# Fitting a minibinder to a bacterial FHA domain-containing protein

The surface this binder covers combines exposed strands, a hydrophobic patch around a tryptophan, and loops bearing two arginines. It belongs to a bacterial FHA domain-containing protein, which the 71-residue minibinder meets with two strands, a helix and a loop.

Target: MPTDTDVKGAPDAPKRAFIRVLGGALCGGVWQIDSDPIVIGSAADVSVSLPDPLAGDRHAGIRYHQGSWQVHDLTGGGLMVNDIPTSTRTLSGGEILMIGSTELQFCLIDPRRRSADAASIEQESPQGQSESVVVLELVVEQGDHRDLGRKIDILNDSVITLGRAAQADLSLHDCLSSRRHCRIQNGSSGVEITDLQSLNGTHLEGSLIDTAALRPGDLILIGKTAIRCLKPMTRGD

Starting binder: MNPDGDYVLSIILKKKKGNSPIINYHFRGDEEKIKKSARKILKYAKRYNMKLIELRVYEEDDPEIEVEIDL

The two are predicted to dock like this:
């Protein structure tokens, strides 16, 4: 029988993660962190300094320990994770931390998206298919109130652009997204998402991506908008 | 600055010890809002003794077209 033991015994490669500010002071800021323990707070001598008078001097600690990321409240009750008061919790990517009035997302991943020119979107229309089938459904779960609950179906023959531009197929009210942020299409190996050299990057399950497969259950983050991938509902015609 | 245009304020900071932020804001062509946001980030950088590596304002669709702002 196969075993997973050979992978578990290796020394960990350097682990990296990111913290994105979604609201409050420094909204839009991105920090890269590594496996060394870090402290987030309002003091000048912590790893991630927030200009937030409601944040504790040393508010929360994050570390990679025994194969997982963990967050620890350092204020005796002032940390919220996904709206739940939290003393200690394992982080798996995508969690929203509330520290003072600052809203942060914990994100897995390397490599960091570099600023690049806003190149024109490649428009590759598939040669016509006579029958369209929904292969994935996207639903906005977090973001601007005007975007919440919006849905878009990914068809087997479609190319869908997401972003802030009015012409995007899913046009978001999100000042942290690029006009043409990312593209989703059904490729030869299934549905794929491709970052279009966005300024703030495209994250999938907390990891920054260039191109990645999309599957039901995945969470896409662009700017401060979170989009869930769902298996399409079966319906009779 | 074109008031109907789209612009990016891009700021890269460097913290001597600890983690350093990168910040990108999208704006319409409203120079005073861009300046206000930039001043906030520069105050933050000064307060936390961070080095300013880069501050750019450029057209979103043509990043070679930079706009100088007077802070």
């Amino acid at each position: 029988m196969p075993t997973d033991t050979d992978v578990k015994g290796a020394p960990d490669a350097p682990k990296r993660a990111f913290i994105r500010v979604l609201g409050g002071a420094l909204c839009g800021g991105v920090w890269q962190i590594d496996s060394d323990p870090i402290v987030i707070g309002s003091a000048a001598d912590v790893s991630v300094s927030l200009p937030d008078p409601l944040a504790g001097d040393r508010h929360a600690g994050i570390r990679y320990h025994q194969g997982s990321w963990q967050v620890h409240d350092l204020t005796g009750g002032g940390l919220m994770v996904n709206d739940i008061p939290t003393s200690t919790r394992t982080l798996s990517g995508g969690e929203i931390l509330m520290i003072g009035s600052t809203e942060l997302q914990f994100c897995l991943i390397d490599p960091r998206r570099r600023s690049a020119d806003a190149a024109s979107i490649e428009q590759e229309s598939p040669q016509g298919q006579s029958e369209s089938v929904v292969v994935l459904e996207l639903v906005v779960e977090q973001g601007d109130h005007r975007d919440l609950g919006r849905k878009i179906d990914i068809l087997n023959d479609s190319v869908i652009t997401l972003g802030r531009a009015a012409q995007a197929d899913l046009s978001l009210h999100d000042c942290l997204s690029s006009r043409r942020h990312c593209r989703i299409q059904n490729g030869s190996s299934g549905v794929e998402i491709t970052d279009l050299q966005s300024l703030n990057g495209t994250h999938l399950e907390g990891s920054l991506i260039d191109t990645a497969a999309l599957r039901p259950g995945d969470l896409i983050l662009i700017g401060k908008t979170a989009i869930r991938c769902l298996k399409p509902m079966t319906r009779g015609d | 600055m074109n008031p109907d245009g789209d612009y990016v304020l891009s700021i890269i900071l460097k913290k001597k010890k600890g983690n350093s932020p990168i910040i990108n804001y999208h704006f319409r062509g409203d120079e005073e809002k861009i300046k206000k946001s930039a001043r906030k980030i520069l105050k933050y950088a000064k307060r936390y003794n961070m080095k300013l590596i880069e501050l750019r304002v450029y057209e979103e669709d043509d990043p070679e077209i930079e706009v100088e702002i007077d802070l």

Every structure and every effect on binding described here comes from computation rather than measurement. Each round modifies the baseline, the best design so far. Residues are the binder's unless marked as the target's.

## Round 1: S20K

Problem: S20, in strand 2, grazes target V30 and W31. What does lysine do here?

Solution: The replacement is predicted to be neutral and is not kept. K20 finds no lasting partner, and the binder shifts, pairing the backbones of I22 and N24 with target Q32 and V30.

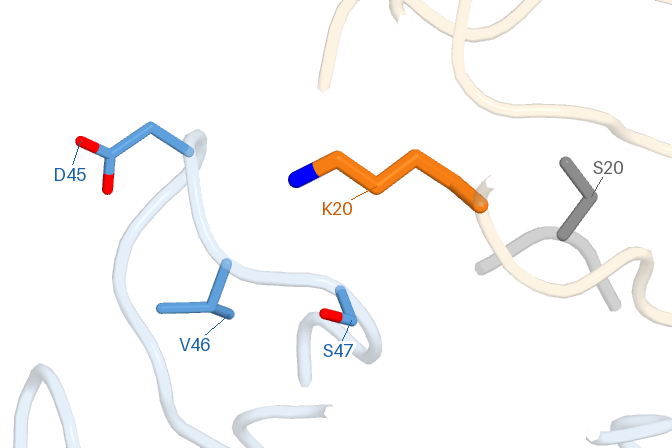
S20K near target D45, V46 and S47, with the old binder overlaid on the new pose (old side chain gray, new orange, target blue). In every panel, a dashed line is a polar contact in that particular model; the text counts only contacts that most of the models share.

## Round 2: K15I and N24H

Problem: K15, in strand 1, hydrogen-bonds to target V46 and S49, while N24, in strand 2, rests on target L199. How do isoleucine and histidine compare?

Solution: Computed binding goes down, so the baseline stays. No reliable pose emerges. Isoleucine cannot make lysine's hydrogen bonds, but either replacement could be responsible.

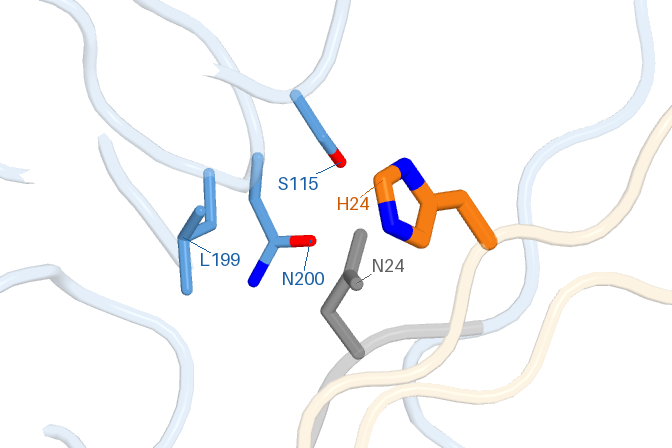
N24H overlaid on the earlier pose, near target L199 and N200.

## Round 3: N19E

Problem: N19, in strand 2, touches target W31 and V48 and hydrogen-bonds to the target backbone at Q32 and S47. Does glutamate suit this spot?

Solution: It is predicted to be damaging and is dropped. The binder's placement becomes uncertain, perhaps because glutamate's side chain adds charge and cannot donate a hydrogen bond.

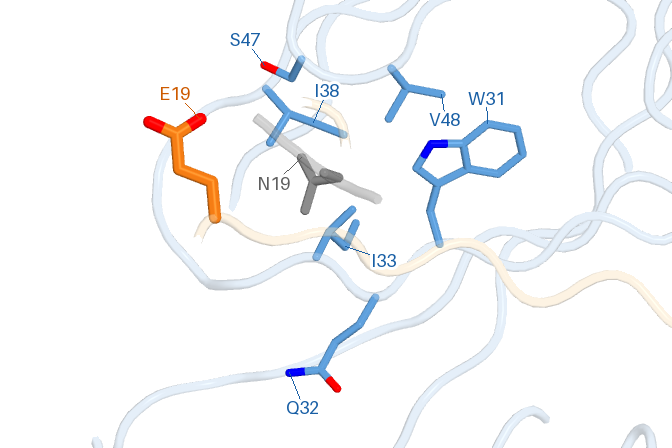
N19E overlaid on the earlier pose, near target W31, Q32 and S47.

## Round 4: P21L and H26G

Problem: In strand 2, P21 touches target W31, while H26 hydrogen-bonds to target R164 and lies against target C175 to S178 and L199. What follows from leucine and glycine?

Solution: Computed binding goes up sharply, and both enter the baseline. L21 covers target G29, V30 and W31, and G26 pairs backbones with target C175. Leucine probably adds hydrophobic packing and glycine may allow a closer approach, though this round cannot separate them.

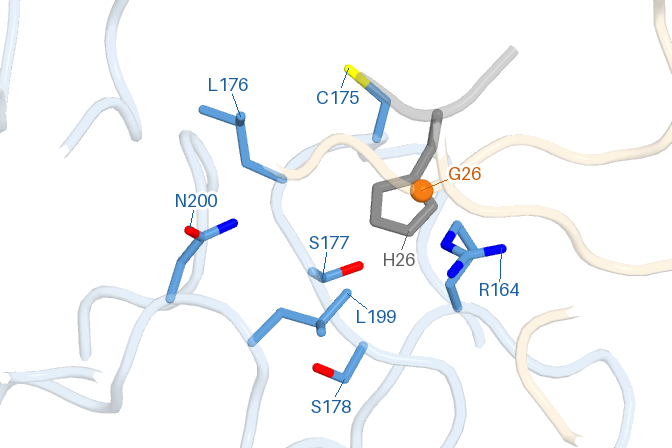
H26G beside target R164, C175 and L176.

## Round 5: L21T

Problem: L21 lies across target G29, V30 and W31. Can threonine take its place?

Solution: The replacement is predicted to be strongly deleterious, and leucine stays. There is no dependable pose. A shorter, more polar side chain probably covers this patch poorly.

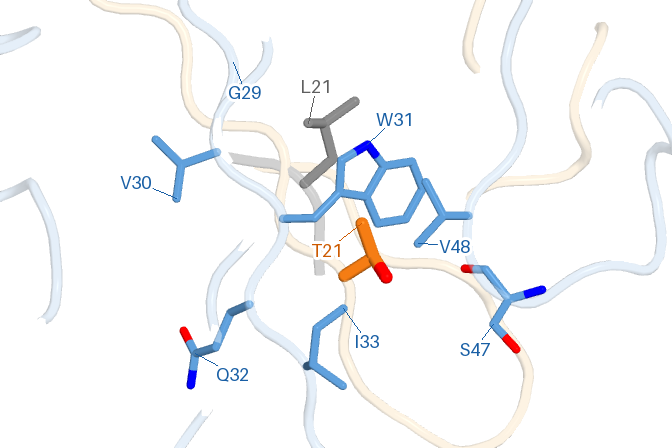
L21T overlaid on the earlier pose, near target G29, V30 and W31.

## Round 6: F27N and Y48M

Problem: F27, in strand 2, brushes target R164, and Y48, in the helix, sits against target A43, A44, S49 and P51. How do asparagine and methionine fare?

Solution: This variant is less likely to bind, by the model, and is set aside. N27 still brushes target R164, but M48 reaches only target S49, suggesting a cost to losing the broad ring.

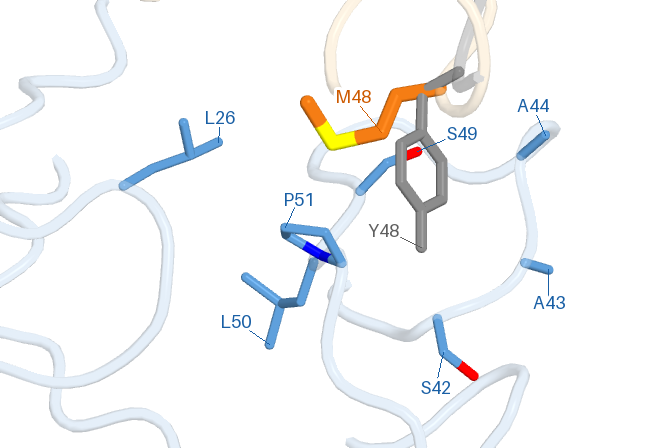
Y48M near target A44, S49 and P51.

## Round 7: M50Y and E60K

Problem: In the binder's loops, M50 touches target W31, while E60 forms a salt bridge with target R164 and contacts target R179. What do tyrosine and lysine change?

Solution: Computed binding goes down steeply, and neither is kept. Y50 adds a hydrogen bond to target S49, but the binder shifts, K60 bonds to target S198 instead, and D6 loses its salt bridges to both arginines. Charge repulsion is a plausible cause.

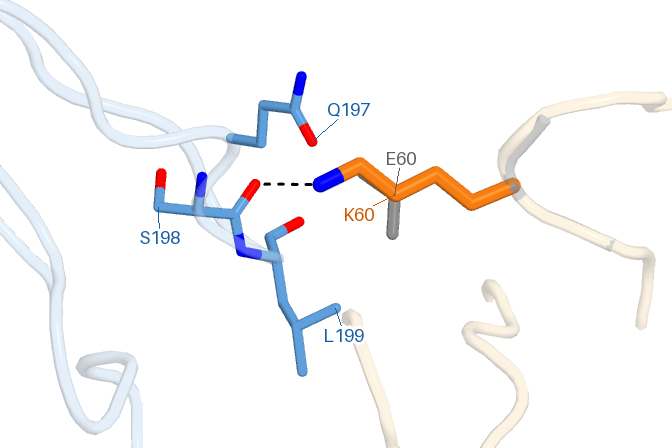
E60K near target Q197, S198 and L199, with the old binder overlaid on the new pose.

## Round 8: I23F

Problem: I23, in strand 2, lightly contacts target L26 and G29. What happens with phenylalanine?

Solution: It is predicted to be advantageous and joins the baseline. F23 settles against both residues, probably because its larger ring spans a gap that isoleucine leaves.

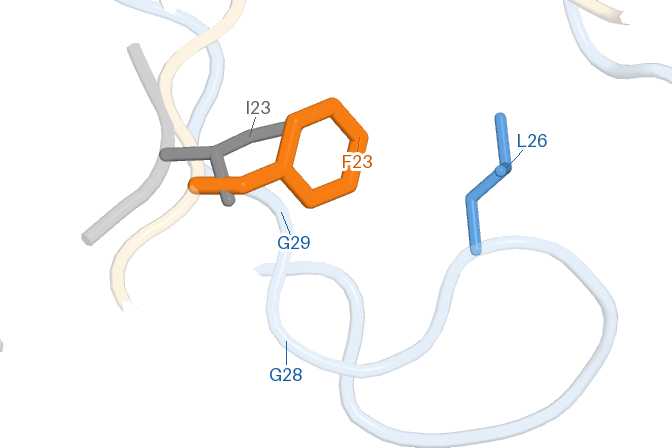
I23F beside target L26, G28 and G29.

## Round 9: N24R and I41L

Problem: N24 rests on target L199 and bonds through its backbone to target N200. I41, in the helix, has no stable target contact. Do arginine and leucine make a difference?

Solution: The pair is predicted to be tolerated, leaving the baseline unchanged. R24 loses the packing but keeps the backbone bond, which may matter more. L41 only skims target L26.

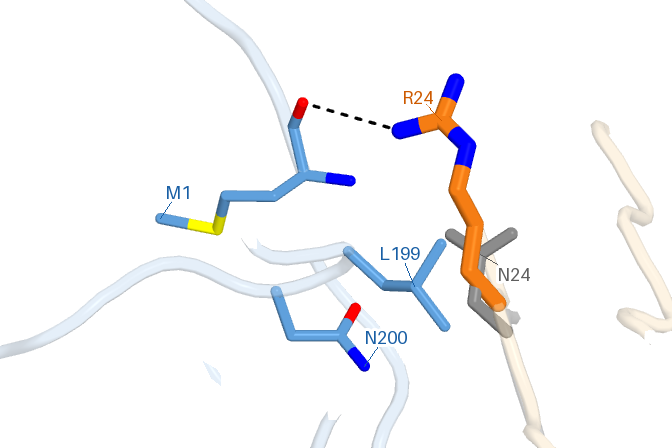
N24R near target L199 and N200.

## Round 10: Y25E and D61E

Problem: Y25, in strand 2, hydrogen-bonds to the backbone of target C27 and touches target L176. Loop residue D61 forms a salt bridge with target R179. What if both become glutamate?

Solution: The pair is predicted to be deleterious and is dropped. E61 preserves the salt bridge, whereas E25 retains only the packing, making the lost hydrogen bond the likelier cause.

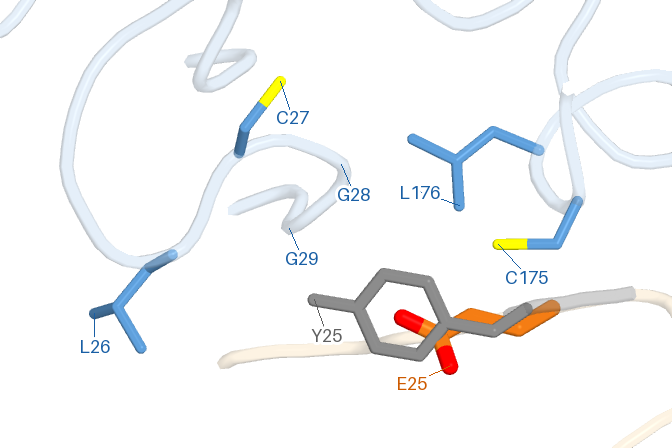
Y25E near target C27 and L176.

## Round 11: N49K

Problem: N49, in a loop, makes no persistent target contact. Does lysine alter the prediction?

Solution: Computed binding is about the same, and the baseline stands. K49 also lacks a partner, which probably explains why.

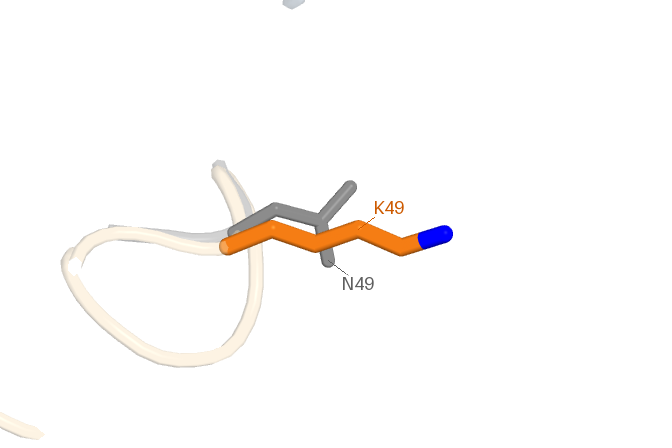
N49K, with no target residue close enough to draw.

## Round 12: L21F and N24S

Problem: L21 covers target G29 to W31, and N24 contacts target L199 and N200. How do phenylalanine and serine perform?

Solution: The variant is far less likely to bind, by the model, and is discarded. F21 reaches target L26 and S24 pairs backbones with target G28, but F23 loses its packing and Y25 its hydrogen bond. The two phenylalanines may compete for space, although serine could also contribute.

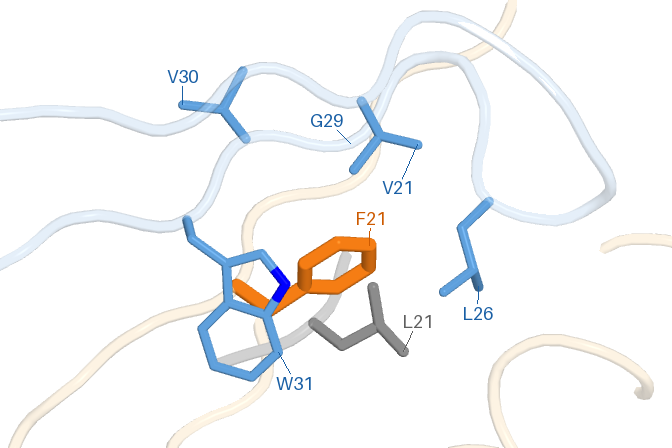
L21F near target L26, G29 and W31.

## Round 13: S20K

Problem: S20 now pairs backbones with target Q32. What does lysine do in this setting?

Solution: It is again predicted to be neutral and is not adopted. K20 makes the same bond, which apparently depends little on the side chain.

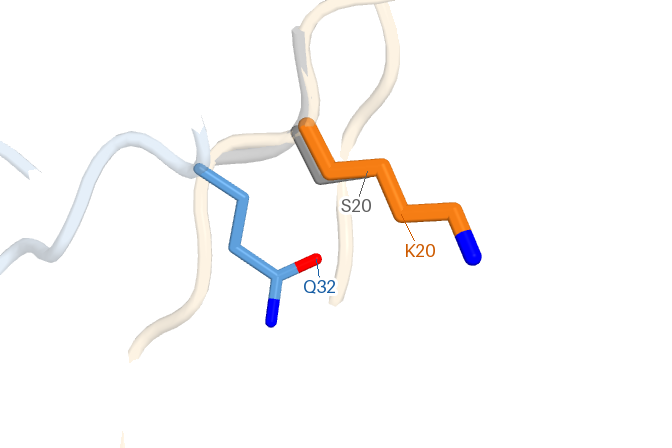
S20K beside target Q32.

## Round 14: Y25P and Y44K

Problem: Y25 contacts target C27 and L176. Y44, in the helix, lies against target L26 and P51 and hydrogen-bonds to target S49. What do proline and lysine bring?

Solution: Together they are predicted to be severely damaging, and both tyrosines stay. The model finds no convincing placement. Proline may distort the strand, and lysine may suit the nonpolar patch poorly.

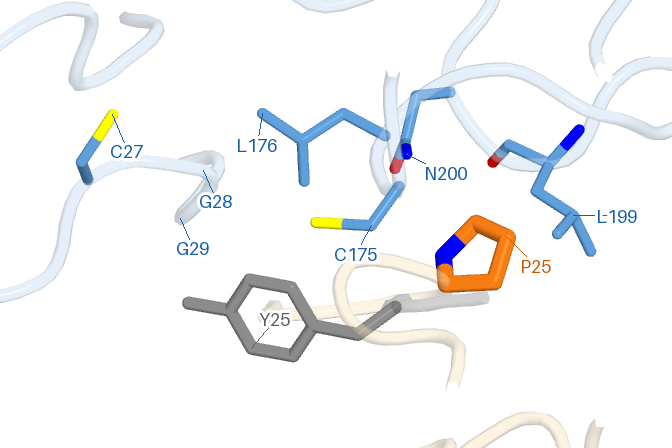
Y25P overlaid on the earlier pose, near target C27 and L176.

## Round 15: Y48F

Problem: Y48 sits against target A44, S49 and P51. Does removing its hydroxyl matter?

Solution: The replacement is predicted to be tolerated, without displacing the baseline. F48 keeps those contacts and adds target A43, suggesting that the ring does the work.

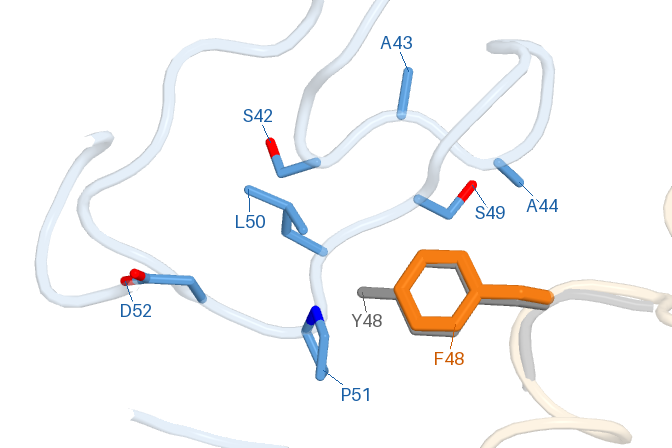
Y48F near target A43, A44, S49 and P51.

## Round 16: L21P

Problem: L21 touches target G29, V30 and W31. What if proline returns, with F23 and G26 present?

Solution: Computed binding goes down, so leucine remains. The binder shifts, placing P21 against target W31, I33, S47 and V48, while V8 leaves target L199. This isolates a contribution from leucine, which may hold the strand in register.

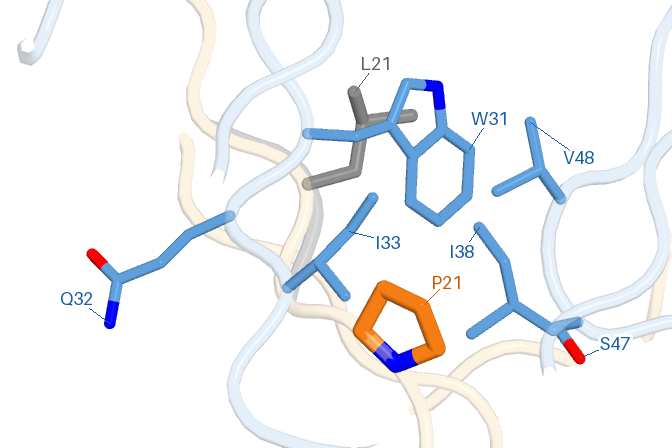
L21P near target W31, I33, S47 and V48, with the old binder overlaid on the new pose.

## Round 17: I22T and Y25L

Problem: I22, in strand 2, pairs backbones with target V30 and touches target Q32. Y25 contacts target C27 and L176. How do threonine and leucine compare?

Solution: The pair is predicted to be damaging and is not kept. T22 retains the backbone pairing and trades target Q32 for a hydrogen bond to target R112. L25 still touches target L176 but loses the bond to target C27, a possible cause.

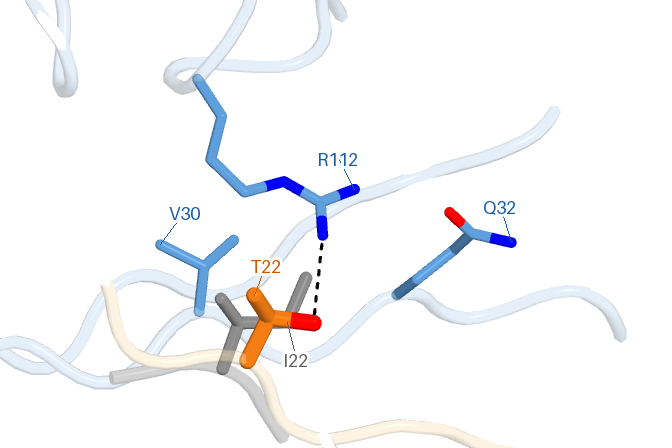
I22T near target V30, Q32 and R112.

## The design with P21L, I23F and H26G

The best design carries these three replacements and is far more likely to bind than the start, by the model.

Final binder: MNPDGDYVLSIILKKKKGNSLIFNYGFRGDEEKIKKSARKILKYAKRYNMKLIELRVYEEDDPEIEVEIDL

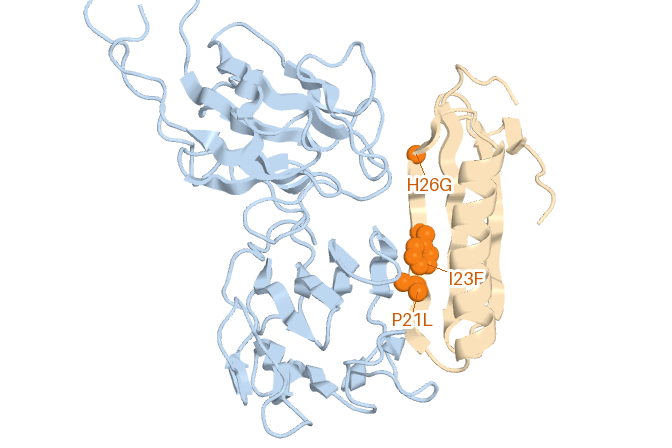
The final complex, with the target pale blue, the binder pale orange and side chains that differ from the start as orange spheres.

## What this target wants

The predictions favor a binder strand whose backbone bonds at positions 20, 22, 24 and 26 to target Q32, V30, N200 and C175, respectively. Along it, they favor leucine at 21 against target W31, phenylalanine at 23 against target L26, and probably tyrosine at 25 for its bond to target C27. Glycine fits at 26, though its own contribution is untested.

Around the strand, the modelled interface uses aromatic rings at 44 and 48 against target P51, hydrogen-bond donors at 15 and 19, and acidic residues at 6, 60 and 61 facing the target's R164 and R179. Lysine at 20 or 49 makes little predicted difference.

The predictions disfavor glutamate at 19 and threonine or proline at 21. Less certainly, because the evidence comes from paired replacements, they also disfavor a bulky ring at 21, positive charge at 60, and removing the rings at 25, 44 or 48.